The starting design is a 113-residue nanobody directed at a restriction endonuclease type IV Mrr domain-containing protein from unclassified Candidatus Bathyarchaeota. Every structure and binding effect described here is a prediction, and none of these binders was made or assayed.

Target sequence: MVQQIKIVINSTLSRIRGNLVKLKRFKVQRLKTPLIDLAIKYFKRKGYKVERDVVLQGSSGLRYKFDLKLKKDNDERLVLVKDWKRTVGVNVAIKLDVSAADVGIYNPIIVSEKFGEHIISYAKRRGITLITRSEILRKLR

Starting nanobody: DVQLVESGGGLVQPGGSLRLSCAASESNVSRGNWAWYRQGPGEQRELVAVIFDDGTTYYADSVKGRFTISRDNAKNMVYLLMSNLRPEDTAVYYCNRIAGRPWGQGTQVTVSS

Predicted starting complex, target first:
Amino acid sequence: MVQQIKIVINSTLSRIRGNLVKLKRFKVQRLKTPLIDLAIKYFKRKGYKVERDVVLQGSSGLRYKFDLKLKKDNDERLVLVKDWKRTVGVNVAIKLDVSAADVGIYNPIIVSEKFGEHIISYAKRRGITLITRSEILRKLR
Amino acid sequence: DVQLVESGGGLVQPGGSLRLSCAASESNVSRGNWAWYRQGPGEQRELVAVIFDDGTTYYADSVKGRFTISRDNAKNMVYLLMSNLRPEDTAVYYCNRIAGRPWGQGTQVTVSS
């Protein structure tokens, strides 16, 4: 009688623990959240108002799409989010450099998983901020 | 008031070559970031190539290895050498300083198969 009650209790506790592990694995899989959602949370925590899917017209008359537009006091920033497994190359930064300059909003941001050495060098020279998913996750803890 | 005159376009067969020229009447082309754009039928104007003030160049993937942007500071000219032309390169080509206004009239390139 008592021994069977202990066995049932332990079996129940083991099943509860197994379900908690599954819930933690589910949370980890959900933490592979789309990078844009992580970026929005990150920038909001830094005090920015965040606008999604912004289309702006440059002084050239061309229209450009940006994933996010950030505003904090007198600071405005444009953001591209490249939710790619592959390394982001310098061409992405060059296109952003040109489009941001045409719009007149400087020092744009690229958020992605990984950046190549050429884009890192270019961005440093041109005032483009590169932010990784890992950096965002570390700062959001 | 910058006046931009693009020239050198024309009708060419696939695989052919053309050199486009951009005359800027007022500014020192060595002191800016200059670009070639193109606009095909029913399309938005797109970036083709850039030459930056430090001499660094950029090319769209669709033209990389076939097109060469350059400038001649003595003649105050920007060029686009186009090689191995394809029908999809058919467009009006424009030059400008990055964020520059106004646009020139452009020069028509037609690649006919």
């Amino acid at each position: 009688m008592v021994q069977q009650i202990k066995i049932v209790i332990n079996s129940t506790l083991s099943r509860i623990r197994g379900n908690l592990v599954k819930l933690k694995r589910f949370k980890v899989q959900r933490l592979k959240t789309p990078l844009i959602d992580l970026a929005i949370k990150y920038f909001k925590r830094k005090g920015y108002k965040v606008e999604r899917d912004v289309v702006l017209q440059g002084s050239s008359g061309l229209r450009y799409k940006f994933d996010l537009k950030l505003k904090k006091d007198n600071d405005e920033r444009l953001v591209l989010v490249k939710d790619w497994k592959r390394t982001v190359g310098v061409n992405v930064a060059i296109k952003l450099d040109v489009s941001a300059a045409d719009v007149g909003i400087y020092n744009p941001i690229i958020v992605s998983e990984k950046f190549g050495e050429h884009i890192i060098s270019y961005a440093k020279r041109r005032g483009i901020t590169l932010i990784t998913r890992s950096e965002i996750l570390r700062k959001l803890r | 008031d910058v006046q931009l005159v693009e020239s050198g376009g024309g009708l060419v067969q696939p695989g052919g070559s053309l050199r486009l020229s951009c005359a800027a009447s007022e500014s020192n082309v060595s002191r800016g970031n200059w670009a070639w754009y193109r606009q095909g039928p029913g399309e938005q104007r797109e970036l083709v190539a850039v030459i930056f003030d430090d001499g660094t160049t950029y090319y769209a993937d669709s033209v990389k290895g076939r097109f060469t942007i350059s400038r001649d500071n003595a003649k105050n000219m920007v060029y686009l050498l186009m090689s191995n032309l394809r029908p999809e390169d058919t467009a009006v080509y424009y030059c400008n300083r990055i964020a520059g206004r106004p646009w020139g009239q452009g020069t028509q390139v037609t690649v006919s198969s």

Residues are numbered sequentially along each chain, without an antibody numbering scheme. The nanobody's CDR2 lies against the target's helices, with Val50 on target Val98, Tyr58 on Ile94, Phe52 on Ile94 and Arg126, and Asp54 in a salt bridge with Arg125. In CDR3, Ile98 rests on target Ala101, while Ala99 and Arg101 hydrogen-bond to Ser59 in a target loop. The framework also takes part: Tyr37 and Arg45 meet Leu62 on a target strand, Leu47 meets Val98, and Trp103 meets Ser60.

Each round changes the nanobody and compares the result with the reference, the best design so far.

The first round, Ala99→Leu/Arg101→Leu, is expected to reduce affinity. Both CDR3 residues hydrogen-bond to target Ser59 in the reference, and the variant cannot be placed reliably. Leucine has no polar side-chain group to offer this loop, though either change could be responsible.

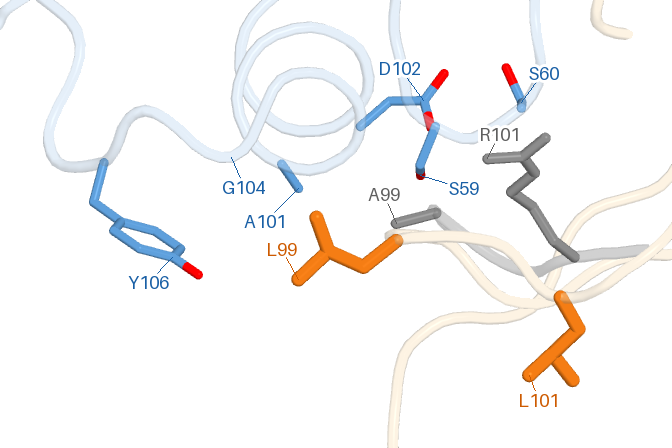
Ala99→Leu/Arg101→Leu near target Ser59, Ser60 and Ala101, with old side chains in gray, new ones in orange and target residues in blue. Here and below, any dashes link polar atoms that lie close in one sampled model; a bond that most other predictions lack is treated as absent in the text.

Tyr58→Ile/Tyr59→Ala is expected to reduce affinity sharply. The binder's Tyr58 lies on target Ile94, whereas Tyr59 has no consistent contact. No dependable binding mode emerges; losing the broad ring at 58 is a plausible cause, but Tyr59 may also support the nanobody's fold.

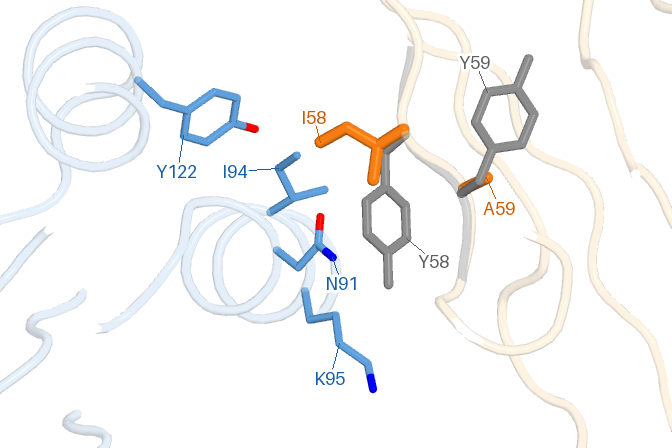
Tyr58→Ile/Tyr59→Ala, overlaid on the earlier pose, near target Ile94 and Lys95.

Phe52→Leu/Ala99→Gly is expected to enhance affinity, and the pair becomes the new reference. In CDR2, Leu52 settles against target Tyr122 instead of Ile94 and Arg126. Gly99 only grazes the target, and the hydrogen bond to Ser59 now comes from the neighboring Gly100 backbone. Framework Trp103 and Arg45 gain hydrogen bonds to the backbones of Ser59 and Ser60, respectively, while Leu47 leaves Val98. A better fit against the target loop may explain the gain, although neither change is tried alone.

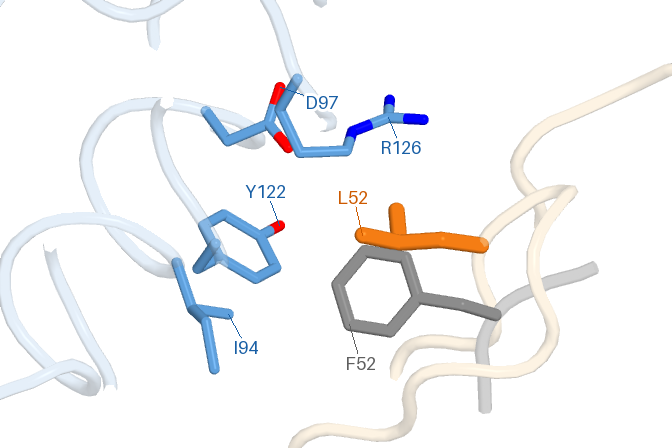
Phe52→Leu beside target Ile94, Tyr122 and Arg126.

With Gly99→Phe, a large reduction in affinity is expected. The glycine sits at the edge of target Ser59, Ala101 and Asp102, and an aromatic ring there leaves the binder's placement uncertain. Bulk or lost backbone freedom could be the cause.

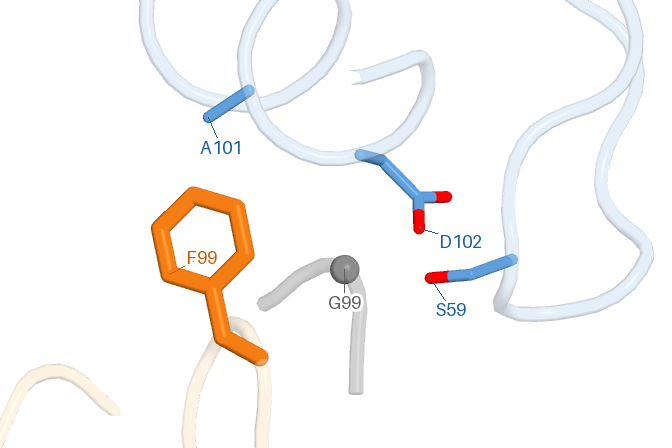
Gly99→Phe near target Ser59, Ala101 and Asp102.

Gly99→Ser is likewise expected to reduce affinity greatly. Even this small, polar side chain yields no convincing complex. Size alone therefore seems a poor explanation, and CDR3 may benefit from the backbone angles that glycine allows.

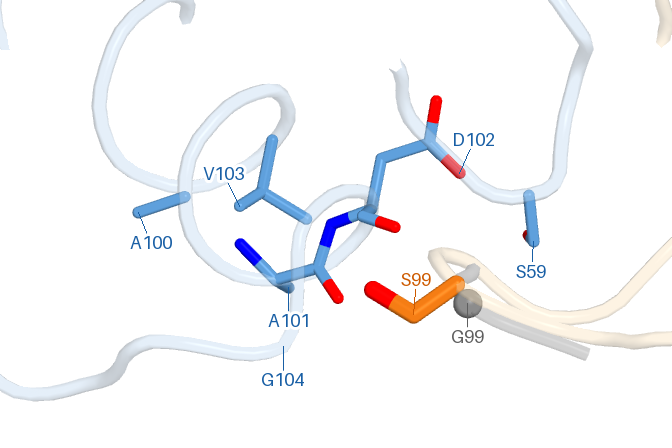
Gly99→Ser, overlaid on the earlier pose, near target Ser59, Ala101 and Asp102.

Next comes Val50→Ile/Asp54→Tyr, which is expected to reduce affinity substantially. It enlarges the residue touching target Val98 and removes the negative charge paired with Arg125. Crowding and a lost salt bridge are both plausible, and without a trustworthy model of the complex they cannot be told apart.

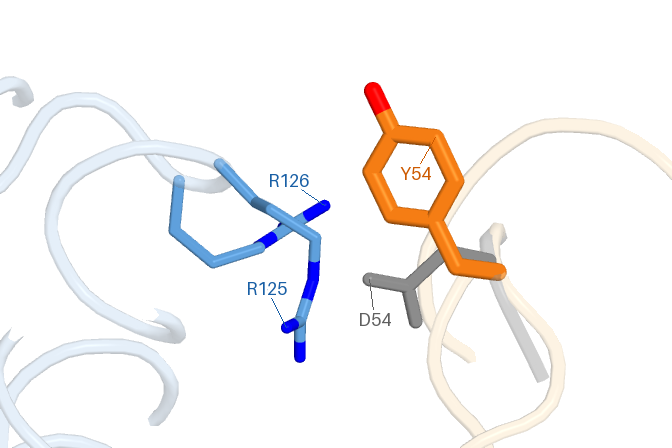
Asp54→Tyr, overlaid on the earlier pose, near target Arg125 and Arg126.

A steep reduction in affinity is expected from Leu52→Thr/Ile98→Tyr. In the reference, Leu52 contacts target Tyr122, and Ile98 contacts target Ala101 and Asp102. Threonine offers less nonpolar surface and tyrosine needs more room; together they leave no well-defined binding mode.

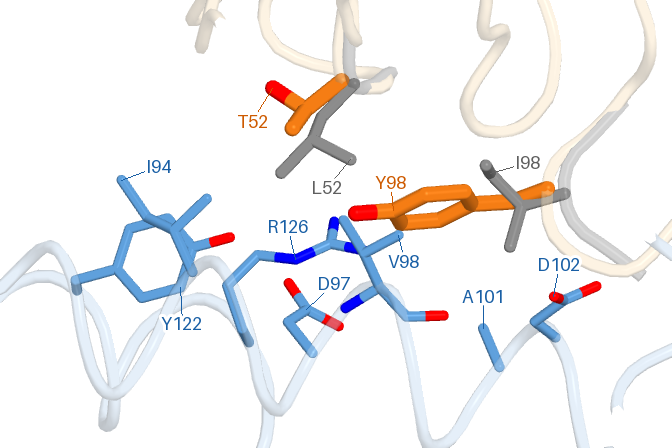
Leu52→Thr/Ile98→Tyr, overlaid on the earlier pose, near target Ala101, Asp102 and Tyr122.

Gly100→Thr is expected to leave affinity essentially unchanged, so the reference keeps glycine. Both residues hydrogen-bond to target Ser59 through their backbone. A contact made by the main chain can survive a change of side chain, as it does here.

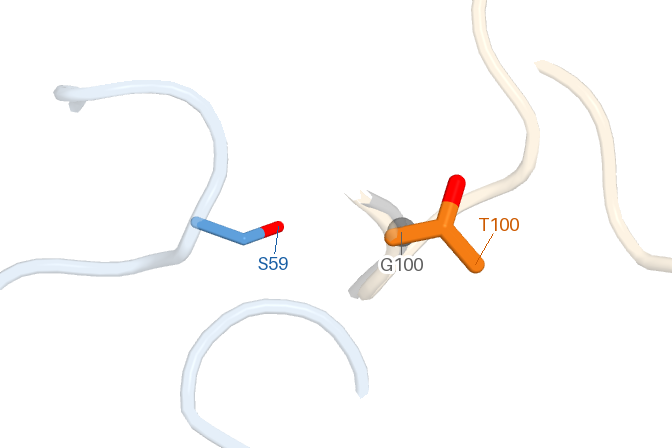
Gly100→Thr beside target Ser59.

Ile98→Ala is expected to reduce affinity markedly. Trimming this CDR3 side chain to a methyl group removes most of the surface that meets target Ala101 and Asp102, and the binder no longer finds a reliable position. The isoleucine appears to act as an anchor on the helix.

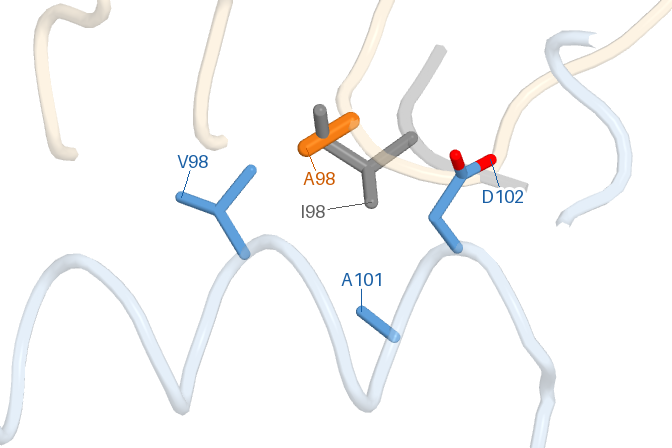
Ile98→Ala near target Val98, Ala101 and Asp102.

For Asp54→Trp/Tyr58→His, the expectation is much reduced affinity. The first change gives up the salt bridge to target Arg125, and the second puts a smaller, more polar ring where Tyr58 covers Ile94 and Lys95. The resulting complex is too uncertain to show which matters more.

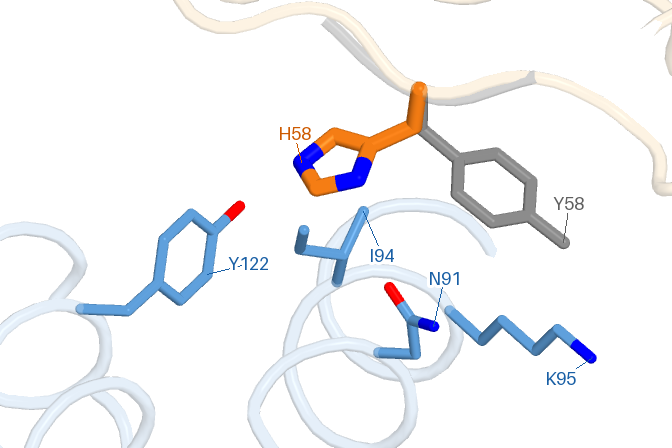
Tyr58→His, overlaid on the earlier pose, near target Ile94 and Lys95.

Asn33→Asp is expected to enhance affinity greatly, and it is carried forward. In CDR1, the asparagine only brushes target Arg126, whereas aspartate forms a salt bridge with it. The two side chains are nearly the same shape, which points to charge as the source of the gain. Elsewhere, the binder's Trp103 adds a hydrogen bond to Ser59, and Arg45 trades its bond to Ser60 for contact with Leu62.

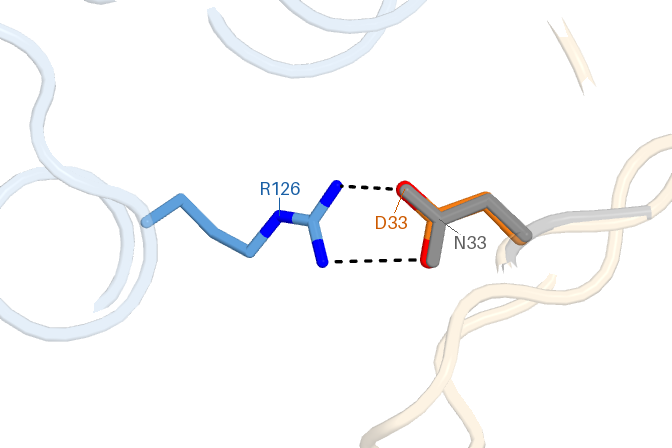
Asn33→Asp beside target Arg126.

Ile98→Tyr, now on its own, is expected to reduce affinity severely. The isoleucine nestles among target Val98, Ala101 and Asp102, while the tyrosine variant has no credible placement. Taken with the alanine result, this suggests a site suited to a medium-sized aliphatic side chain.

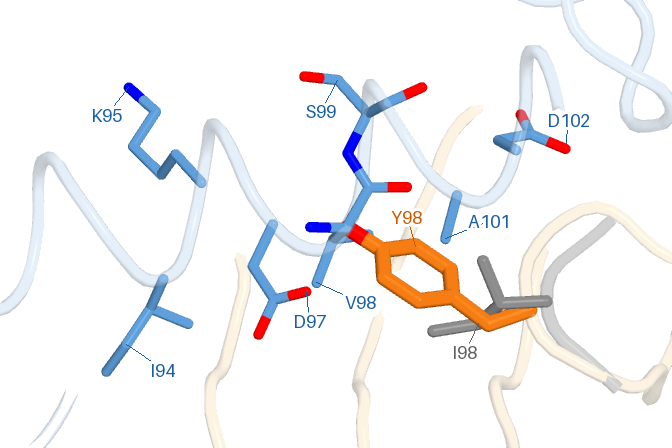
Ile98→Tyr, overlaid on the earlier pose, near target Val98, Ala101 and Asp102.

Combining Asp33→Tyr/Gly99→Ser is expected to reduce affinity by a wide margin. It removes the charge facing target Arg126 and repeats a CDR3 change that was unfavorable alone. The binding mode is unresolved, so the tyrosine's own effect is unclear.

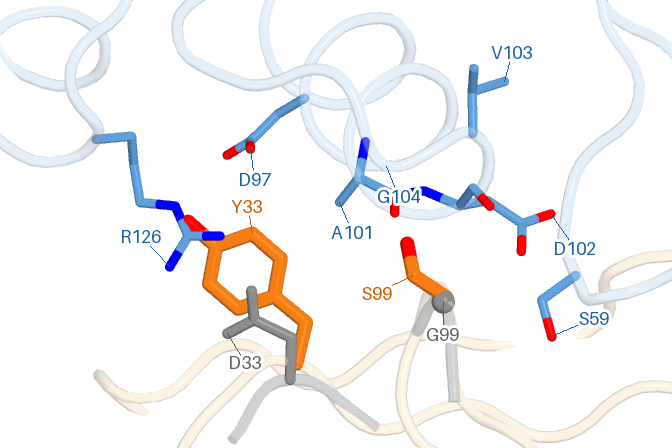
Asp33→Tyr/Gly99→Ser, overlaid on the earlier pose, near target Ser59, Ala101 and Arg126.

Reduced affinity is expected for Asp33→Met/Gly99→Lys. Met33 lies against target Asp97, Val98 and Ala101, and Lys99 against Ala101 and Asp102, so a long side chain can be accommodated at 99 in this pairing. However, the salt bridge to Arg126 disappears, as do the hydrogen bonds from Gly100 and Trp103 to target Ser59. The added packing apparently does not repay these polar losses.

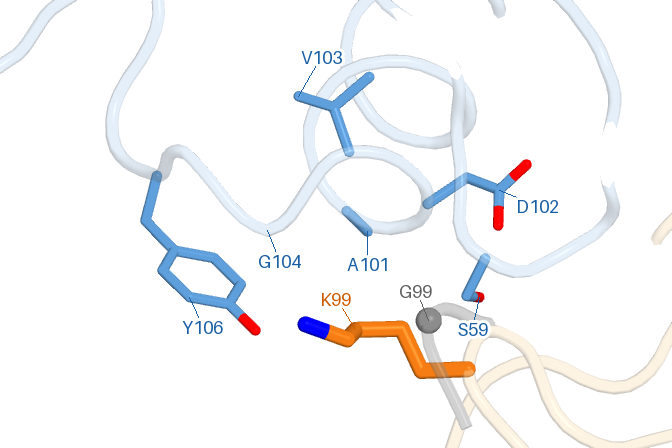
Gly99→Lys near target Ser59, Ala101 and Asp102.

Asp33→Ser is expected to reduce affinity considerably. Serine still reaches target Arg126, but with a neutral hydrogen bond in place of the salt bridge. The binder's Leu52 also loses the contact it makes with that arginine in the current reference, and Gly100 loses its bond to Ser59. As with asparagine, polarity without charge seems insufficient here.

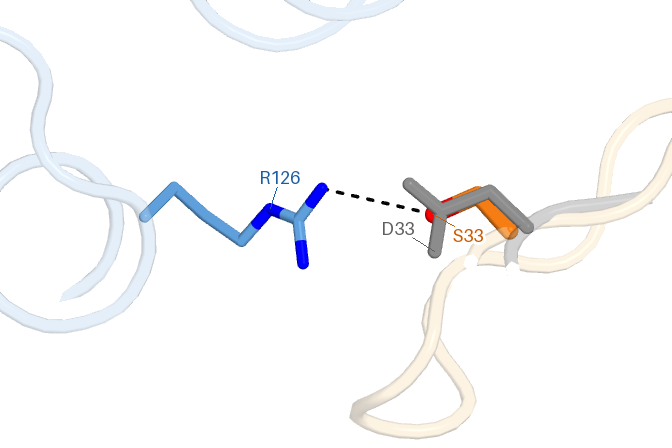
Asp33→Ser beside target Arg126.

Gly99→Pro brings a large expected reduction in affinity. The binder shifts on the target, leaving the proline in faint contact with Asp97, Ala101 and Arg126. Binder Tyr37 comes away from Ser60, Leu52 from Arg126, and Ile98 from Ala101. Proline's rigid backbone probably reshapes CDR3, with effects across the interface.

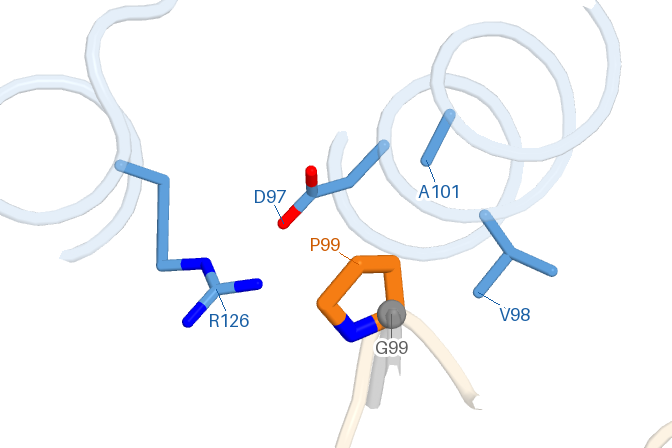
Gly99→Pro, with the old binder overlaid on the new pose, near target Asp97, Ala101 and Arg126.

Asp53→Ser/Thr57→Ile is expected to enhance affinity, and both changes are kept. In the reference, Asp53 of CDR2 forms its own salt bridge with target Arg126, which Ser53 scarcely reaches. Neither residue at 57 holds a steady contact, but neighboring Thr56 gains one with target Ile94. These contacts do not readily explain the gain. With Asp33 already paired to Arg126, a second acid may be dispensable, or CDR2 may simply sit better.

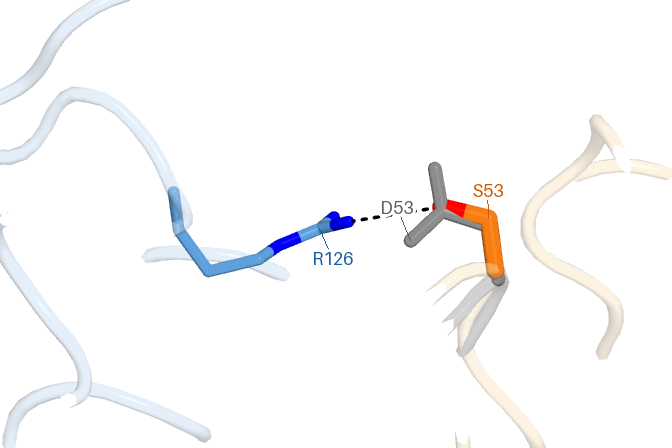
Asp53→Ser beside target Arg126.

This design is the best overall, carrying Asn33→Asp/Phe52→Leu/Asp53→Ser/Thr57→Ile/Ala99→Gly. Its interface is modelled with confidence, and its expected affinity is far above that of the start.

Final nanobody: DVQLVESGGGLVQPGGSLRLSCAASESNVSRGDWAWYRQGPGEQRELVAVILSDGTIYYADSVKGRFTISRDNAKNMVYLLMSNLRPEDTAVYYCNRIGGRPWGQGTQVTVSS

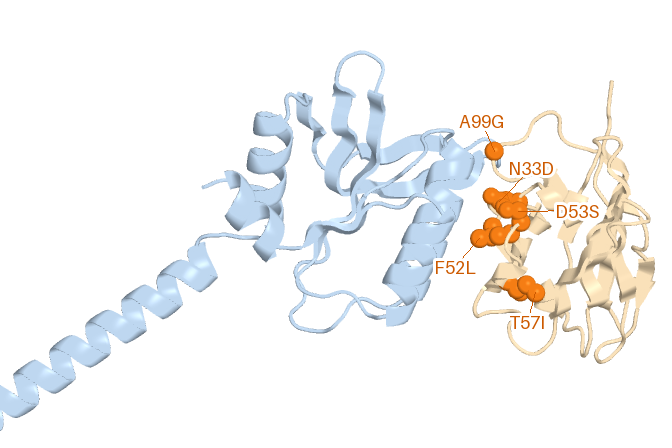
The final complex, with the target in pale blue, the binder in pale orange and side chains that differ from the start as orange spheres.

The predictions favor a binder that meets the target's two arginines with well-placed negative charge. The clearest case is Asp33 opposite Arg126, where neutral asparagine and serine are much poorer, while the acid at 53 can be given up. Asp54 opposite Arg125 also looks worth keeping, though it is only ever replaced alongside another change.

On the target's helices, the predictions favor closely fitting nonpolar surfaces. The binder's Ile98 covers target Val98, Ala101 and Asp102, and both alanine and tyrosine should be avoided in its place. Val50 on Val98, Leu52 on Tyr122 and Arg126, Thr56 on Ile94 and Tyr122, and Tyr58 on Ile94 and Lys95 complete this face, although their individual contributions are not isolated.

At the target's Ser59 loop, the favored arrangement has hydrogen bonds from Trp103 and the backbone of residue 100, which can be glycine or threonine, with the binder's Arg101, Tyr37 and Arg45 resting on Ser59, Ser60 and Leu62, respectively. Position 99 is best left as glycine, since phenylalanine, serine and proline there each carry a large predicted cost. Extra packing is not favored when it comes at the expense of these hydrogen bonds and the salt bridge from Asp33.